# Mutating a nanobody against PurS

The target is phosphoribosylformylglycinamidine synthase subunit PurS from Halobacteria.

Target sequence: MAAYTASVTVRLKPGVLDPEAETTKRALERLDFELEGLRSADRFEIDMEAMSADAAADRADAMATRLLANPTIHDYTVEVDPAETKPTQAEPTSADPASVDPTDADPASEVPEEETPR

Starting nanobody, numbered sequentially along the chain: QVQLQESGGGLVQPGGSLRLSCAASGDTVSDASLGWYRQSPGKQRELVATITRGGTPVHVYSVKGRFTISRENAKNAWYLQMNSLKPEDTGVYYCHAFWGDRDDSWGQGTQVTVSS

This is the structural model for those sequences.
Amino acid sequence: MAAYTASVTVRLKPGVLDPEAETTKRALERLDFELEGLRSADRFEIDMEAMSADAAADRADAMATRLLANPTIHDYTVEVDPAETKPTQAEPTSADPASVDPTDADPASEVPEEETPR
Amino acid sequence: QVQLQESGGGLVQPGGSLRLSCAASGDTVSDASLGWYRQSPGKQRELVATITRGGTPVHVYSVKGRFTISRENAKNAWYLQMNSLKPEDTGVYYCHAFWGDRDDSWGQGTQVTVSS
Repeated sequence: MAAYTASVTVRLKPGVLDPEAETTKRALERLDFELEGLRSADRFEIDMEAMSADAAADRADAMATRLLANPTIHDYTVEVDPAETKPTQAEPTSADPASVDPTDADPASEVPEEETPR
Repeated sequence: QVQLQESGGGLVQPGGSLRLSCAASGDTVSDASLGWYRQSPGKQRELVATITRGGTPVHVYSVKGRFTISRENAKNAWYLQMNSLKPEDTGVYYCHAFWGDRDDSWGQGTQVTVSS
């Protein structure tokens, strides 16, 4: 078993109307951007374990055909890459020889996060 | 017993192109996922591209747009078209067939060298 990331990108076929893309285009034009057109796509990044990259690709392709895409109105593509290996626990920080100051929670590290989702 | 044989490797300059072929004998590949892997010196064998049982080509990000995988089930064969080759593409390229209900098959490998 090995770890893979499969990416499925789903977009509308040429000629299929996309009202939300048009709304986005008009919003950009109201902000004084000039553009000839706008199209969007959904990208799914799927982490999985599989026996091989071939097996991961088959599974991602099945996900696309059975749920993520509608073949009447969509085209899709599949990419598969080995997932980044787990961090190597290179023990540099976890092996402090005599640190007596467990650095406590520094509020500054919390504040810079854009955590207010509302 | 399934035997896979690669061909089409060789020496090419950066920016050049090669087309690899894999031919299978001993079983049909029409119900298999078919792939190409490569192994650079001192590194593990890595995926380059696969084409699913349903015919969907799948490439790793590093070769997307440069390499194209295809299959011809009637000839029991599949191919890797490699364009815009870079020195980092150098390695031994192996074809692979995966059925899931029986053992995978690997080719013996073909050398691709991209060098001035």

All structures and effects described here are computed, so each verdict on a mutant is a prediction and has not been measured in an assay.

1. Val58Thr, in the nanobody's CDR2, is predicted to weaken binding. In the parent, the best design so far, this valine rests against target Ala57, Val78, Glu79 and Val80. Threonine has nearly the same shape but replaces a methyl group with a hydroxyl, which probably suits this largely nonpolar patch less well. The mutant cannot be placed reliably on the target, so its own contacts are unknown.

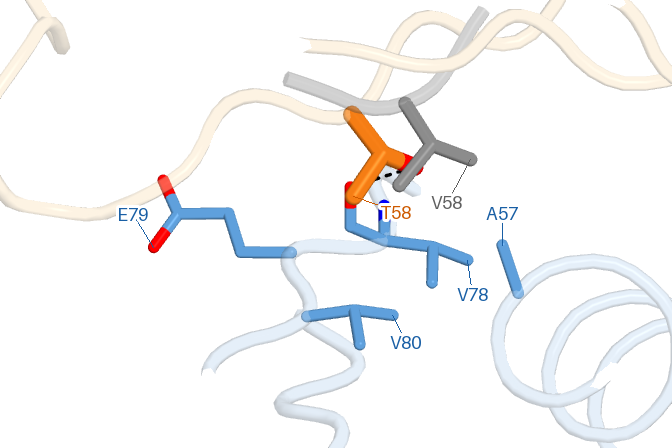
Val58Thr beside target Ala57, Val78, Glu79 and Val80, with the old side chain in gray, the new one in orange and target residues in blue. In every panel, a dashed line is a polar contact in that particular model; some don't hold up in repeat predictions, and the text doesn't count them.

2. Ser33Arg, in CDR1, is expected to weaken binding. The parent's serine hydrogen bonds to Asp58 on a target helix. Arginine could in principle form a salt bridge with that aspartate, but no dependable complex emerges. A plausible reading is that the side chain is too long for a position this close to the helix.

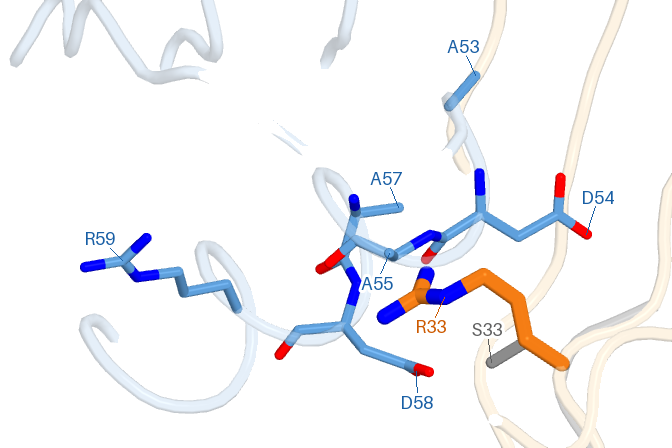
Ser33Arg overlaid on the parent's pose, near target Asp54, Asp58 and Arg59.

3. Thr52Ile, in CDR2, weakens predicted binding. The threonine lies against target Ala57, Asp58 and Asp61, and it also hydrogen bonds to Asp61. Isoleucine keeps the branched shape but is larger and has no hydroxyl. Its placement is uncertain, though leaving a carboxylate without its polar partner is a likely cost.

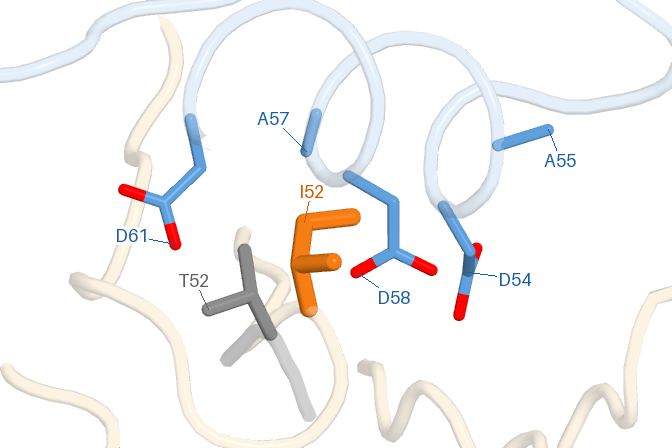
Thr52Ile overlaid on the parent's pose, near target Ala57, Asp58 and Asp61.

4. Thr52Tyr is predicted to weaken binding. Tyrosine does carry a hydroxyl, but at the far end of a ring, where it is unlikely to reproduce threonine's close hydrogen bond to target Asp61. The mutant has no well-defined binding mode. The position of a polar group probably matters as much as its presence.

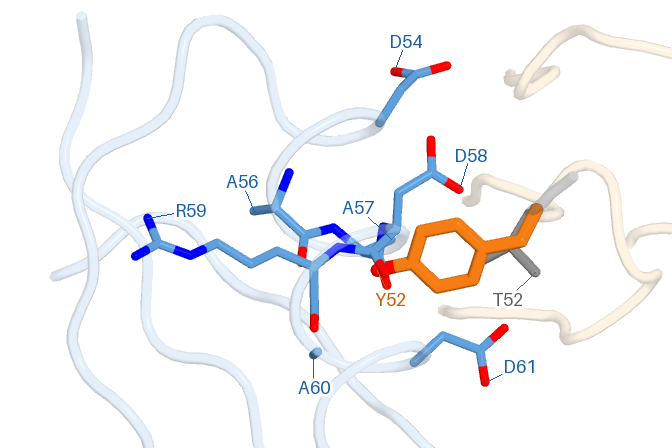
Thr52Tyr overlaid on the parent's pose, near target Ala57, Asp58 and Asp61.

5. With Val58Ala, binding is predicted to weaken. Alanine stays nonpolar but lacks the branches with which valine reaches target Ala57, Val78, Glu79 and Val80, and the modelled complex is unreliable. Together with the threonine mutant, this suggests that the position needs both nonpolar character and enough volume to meet the target.

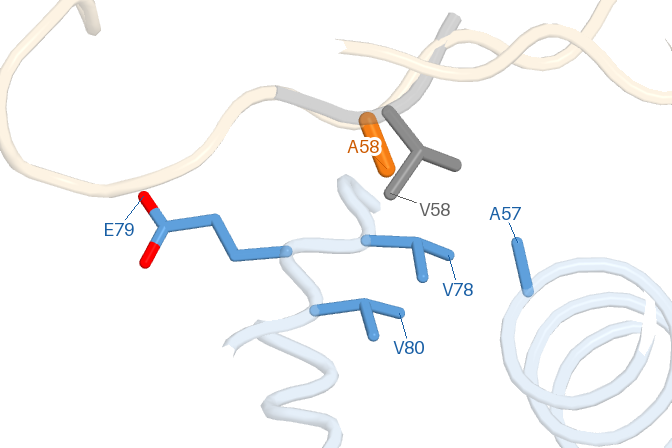
Val58Ala overlaid on the parent's pose, near target Ala57, Val78, Glu79 and Val80.

6. Gly35Lys, in CDR1, is expected to weaken binding. The glycine only grazes target Asp54, so adding a positive side chain might seem a way to pair with that acid. No trustworthy pose results, however. Nanobody Tyr37, Thr50, His96 and Phe98 already surround Asp54, and there may be no room for a lysine.

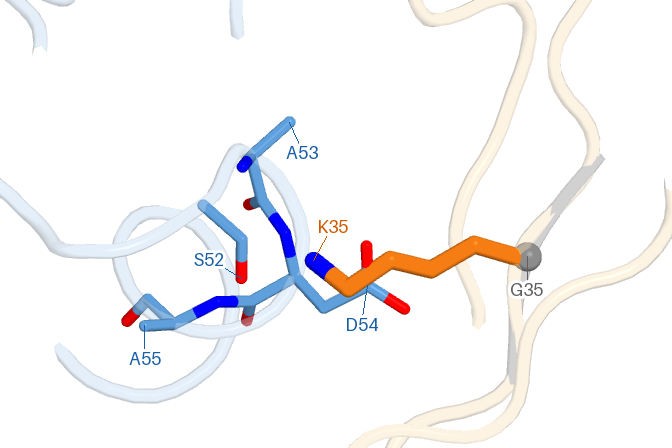
Gly35Lys overlaid on the parent's pose, near target Ala53, Asp54 and Ala55.

7. Ser33Pro is predicted to strengthen binding. Serine's hydrogen bond to target Asp58 gives way to proline packing against target Asp54 and Asp58. The nanobody also shifts: its Phe98 gains contact with target Met51, its Thr52 leaves target Ala57, and its Val58 leaves target Ala57 and Val80. Proline is compact, unlike the arginine tried earlier, and may steady CDR1, although the benefit could also come from the adjusted pose. This mutant becomes the parent.

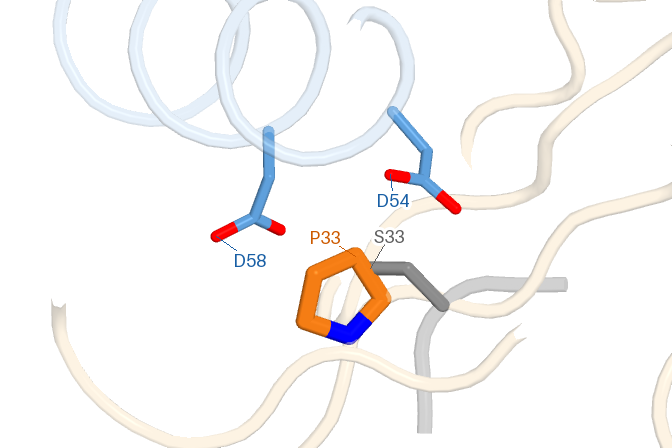
Ser33Pro beside target Asp54 and Asp58.

8. Thr56Leu, in CDR2, strengthens predicted binding. In the current parent, the threonine hydrogen bonds to target Asp61 and Tyr76 and packs against Asp61. Leucine gives up those hydrogen bonds and lies against target Asp61, Tyr76 and Val78, as the pose shifts again. A flexible nonpolar side chain seems to suit this spot between the target's helix and strand, perhaps because exposed hydrogen bonds offer little advantage over bonds to water. The new parent carries Ser33Pro and Thr56Leu.

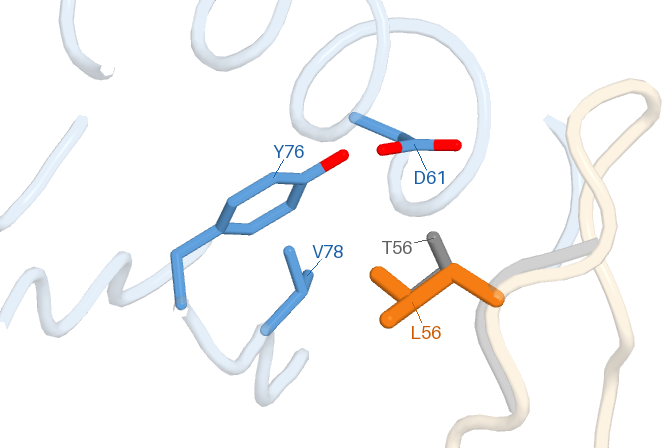
Thr56Leu beside target Asp61, Tyr76 and Val78.

9. Thr52Leu is predicted to weaken binding sharply. The parent's Thr52 still contacts target Asp58 and Asp61 and hydrogen bonds to the latter. Leucine adds bulk while removing the hydroxyl, and the mutant finds no convincing position on the target. The substitution that helps at nanobody position 56 does not transfer here, probably because this side chain faces acidic residues without a comparable nonpolar patch.

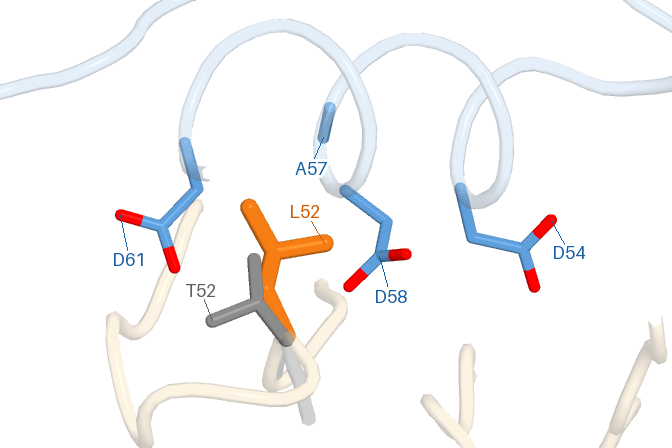
Thr52Leu overlaid on the parent's pose, near target Ala57, Asp58 and Asp61.

10. For Thr52Trp, the prediction is much weaker binding. A large, rigid indole replaces the small side chain that fits against target Asp58 and Asp61, leaving the arrangement of the complex in doubt. Tryptophan can donate a hydrogen bond, but like tyrosine it probably cannot do so from the right place without crowding the helix.

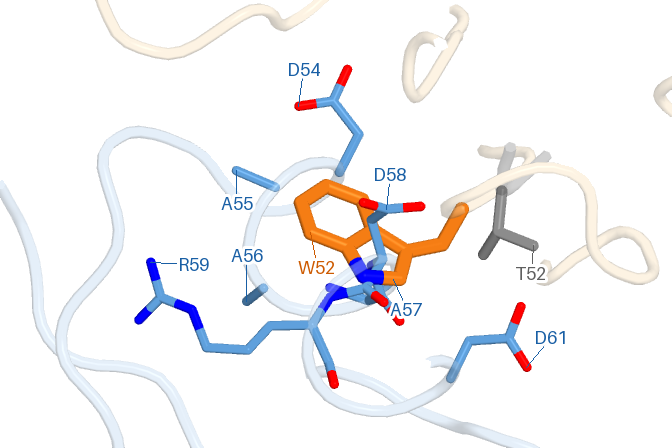
Thr52Trp overlaid on the parent's pose, near target Asp54, Ala57, Asp58 and Asp61.

11. Thr50Tyr, in CDR2, is expected to weaken binding greatly. The threonine packs against target Asp54, which also takes hydrogen bonds from nanobody Tyr37 and His96. The mutant yields no reliable structure of the complex. An aromatic ring may overfill this part of the interface and disturb the neighboring bonds.

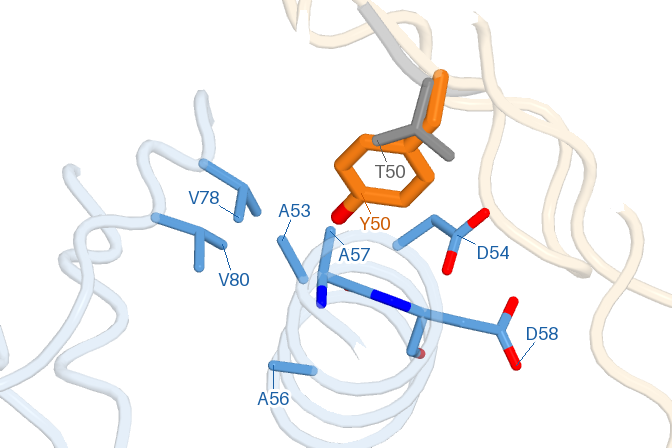
Thr50Tyr overlaid on the parent's pose, near target Ala53, Asp54 and Ala57.

12. Leu56Pro markedly weakens predicted binding. Leucine extends to target Asp61, Tyr76 and Val78, whereas proline folds back onto its own backbone, and the mutant's pose is unresolved. Proline may lack the reach for these contacts, or it may distort CDR2. Being nonpolar is evidently not enough at this position.

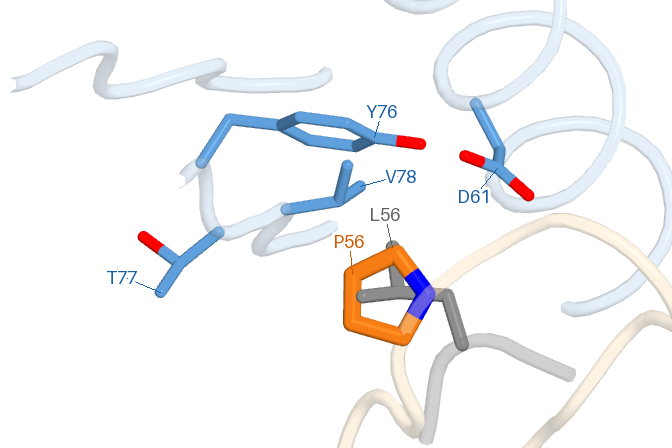
Leu56Pro overlaid on the parent's pose, near target Asp61, Tyr76 and Val78.

13. Phe98Val, in CDR3, is predicted to strengthen binding. The phenylalanine touches target Met51 and Ala55. Valine keeps only the Ala55 contact, while nanobody Asp104 now packs against Met51, which lies in a target loop. Removing the ring may let CDR3 settle more comfortably, though the contacts alone do not clearly explain the gain. Phe98Val joins Ser33Pro and Thr56Leu in the parent.

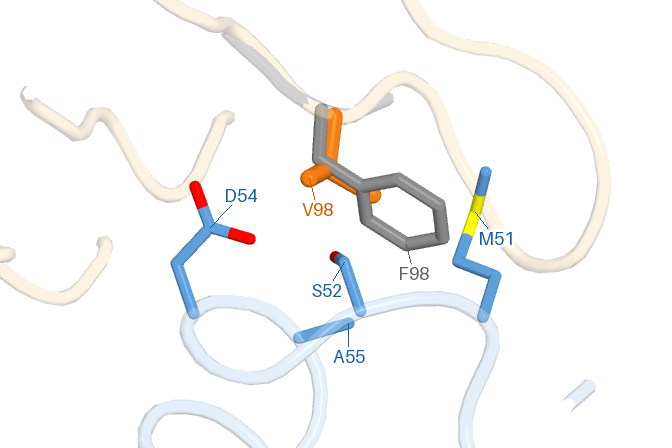
Phe98Val beside target Met51, Asp54 and Ala55.

14. Pro33Tyr is expected to weaken binding severely. In this parent, the proline sits against target Asp58. Tyrosine would restore a hydroxyl at the position, but on a much larger side chain than the original serine, and no credible complex is obtained. As with arginine, excess size is a likely cause, and any stiffening from proline is lost as well.

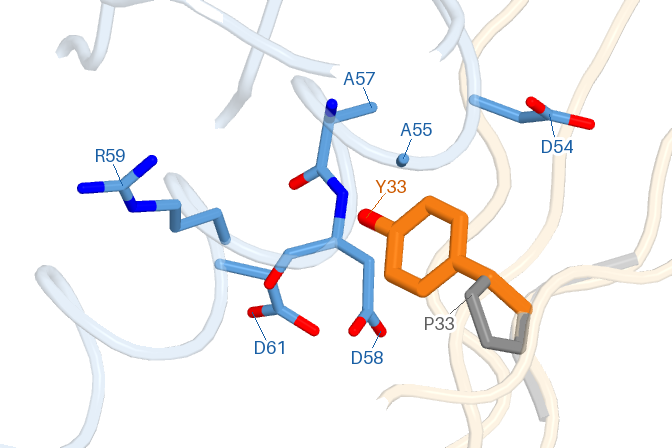
Pro33Tyr overlaid on the parent's pose, near target Asp54, Ala55 and Asp58.

15. With Pro33Lys, predicted binding becomes far weaker. Lysine offers a positive charge in place of proline's close packing on target Asp58, yet the mutant cannot be positioned with confidence. That aspartate already forms a salt bridge with nanobody Arg53. The serine, proline, arginine, tyrosine and lysine variants together suggest that compactness matters more than charge at position 33.

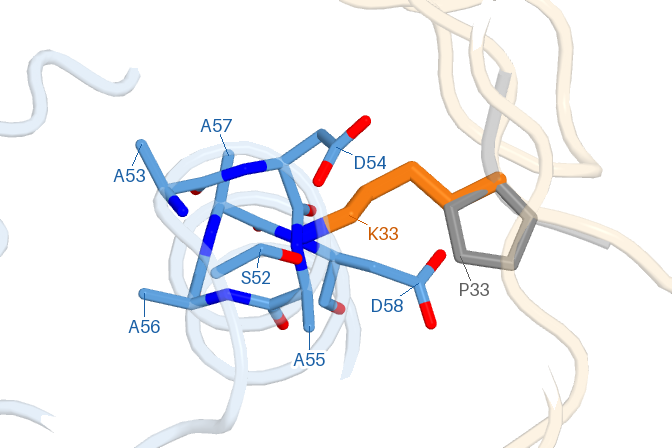
Pro33Lys overlaid on the parent's pose, near target Asp54, Ala55 and Asp58.

16. Thr52Ala is predicted to weaken binding substantially. Alanine still touches target Asp61, but it loses threonine's hydrogen bond to that residue and the packing against target Asp58. This mutant is informative because overcrowding cannot readily explain it. Smaller and larger replacements both fare worse, which points to a need for threonine's particular combination of modest size and a well-placed hydroxyl.

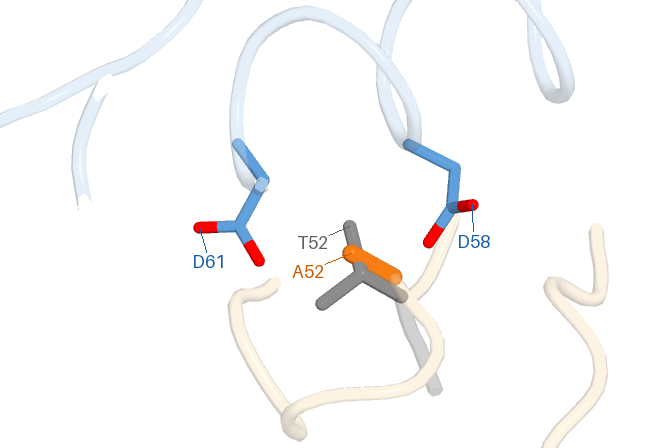
Thr52Ala near target Asp58 and Asp61, with the parent overlaid on the mutant's pose.

17. Val58Leu is expected to weaken binding. The valine now packs only against target Val78, and leucine keeps that contact while also reaching target Glu79. The added contact brings no net benefit, and the contacts do not reveal why. Since threonine and alanine also fare worse, the position may favor valine's exact shape and nonpolar surface.

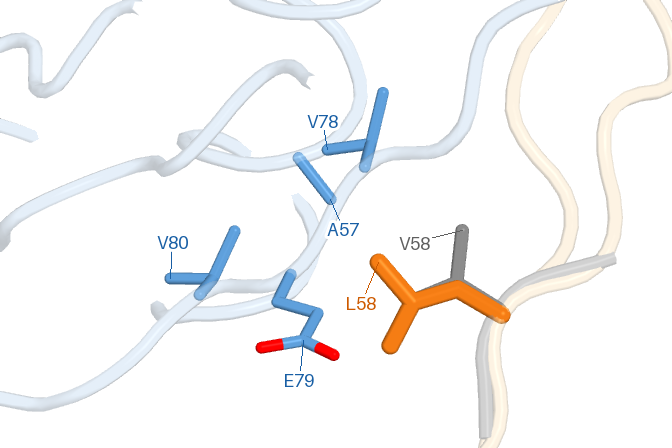
Val58Leu near target Val78 and Glu79, with the parent overlaid on the mutant's pose.

18. Gly35Glu causes a large drop in predicted binding. Glutamate introduces bulk and a negative charge where glycine just brushes target Asp54, and the resulting pose is too uncertain to interpret. Repulsion between the acids may contribute. However, positively charged lysine also weakens predicted binding here, so lack of space is the simpler shared explanation.

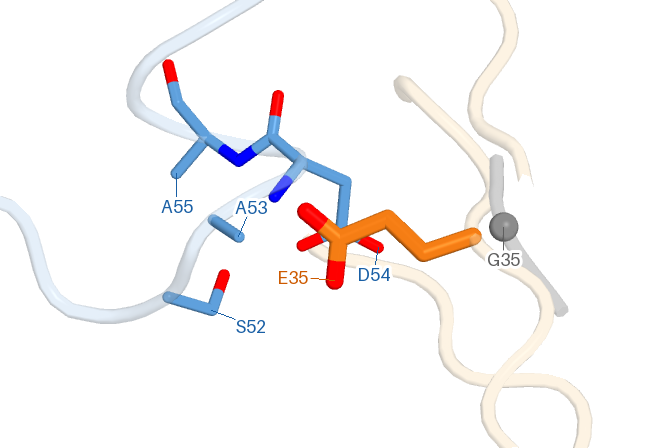
Gly35Glu overlaid on the parent's pose, near target Ala53, Asp54 and Ala55.

The best design overall carries Ser33Pro, Thr56Leu and Phe98Val. It is predicted to bind much more strongly than the starting nanobody, and its interface is modelled with confidence.

Final sequence: QVQLQESGGGLVQPGGSLRLSCAASGDTVSDAPLGWYRQSPGKQRELVATITRGGLPVHVYSVKGRFTISRENAKNAWYLQMNSLKPEDTGVYYCHAVWGDRDDSWGQGTQVTVSS

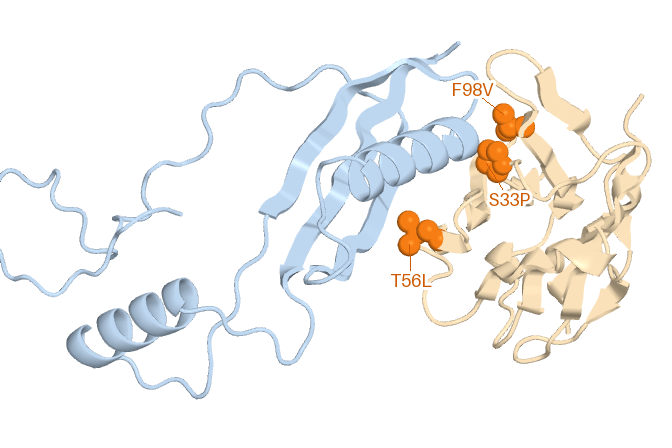
The final complex, with the target in pale blue, the nanobody in pale orange and the side chains that differ from the start as orange spheres.

The predictions favor a binder that fits closely around the target's acidic helix, with polar groups placed precisely against Asp54, Asp58 and Asp61. Target Asp54 takes hydrogen bonds from nanobody Tyr37 and His96, with Thr50 packed alongside and Gly35 leaving room. Target Asp58 pairs with nanobody Arg53 and is covered by a compact proline at position 33. Target Asp61 hydrogen bonds to nanobody Thr52, which outperforms every replacement tried.

Around this core, the predictions favor moderately sized nonpolar side chains: nanobody Leu56 and Val58 against Val78 on the target's strand, and nanobody Val98 against target Ala55. The modelled interface is completed by nanobody Leu47 on target Ala53, nanobody Asp104 on target Met51, and a salt bridge from nanobody Lys64 to target Glu79. These positions, like Tyr37, Arg53 and His96, were never mutated, so their roles rest on the structure alone.

The predictions argue against bulky side chains at nanobody positions 33, 35, 50 and 52, against removing the hydroxyl at 52, against proline at 56, and against smaller, larger or more polar replacements for Val58. Although the target surface is acidic, adding lysine or arginine at the CDR1 positions tested weakens predicted binding, so fit appears to come before charge.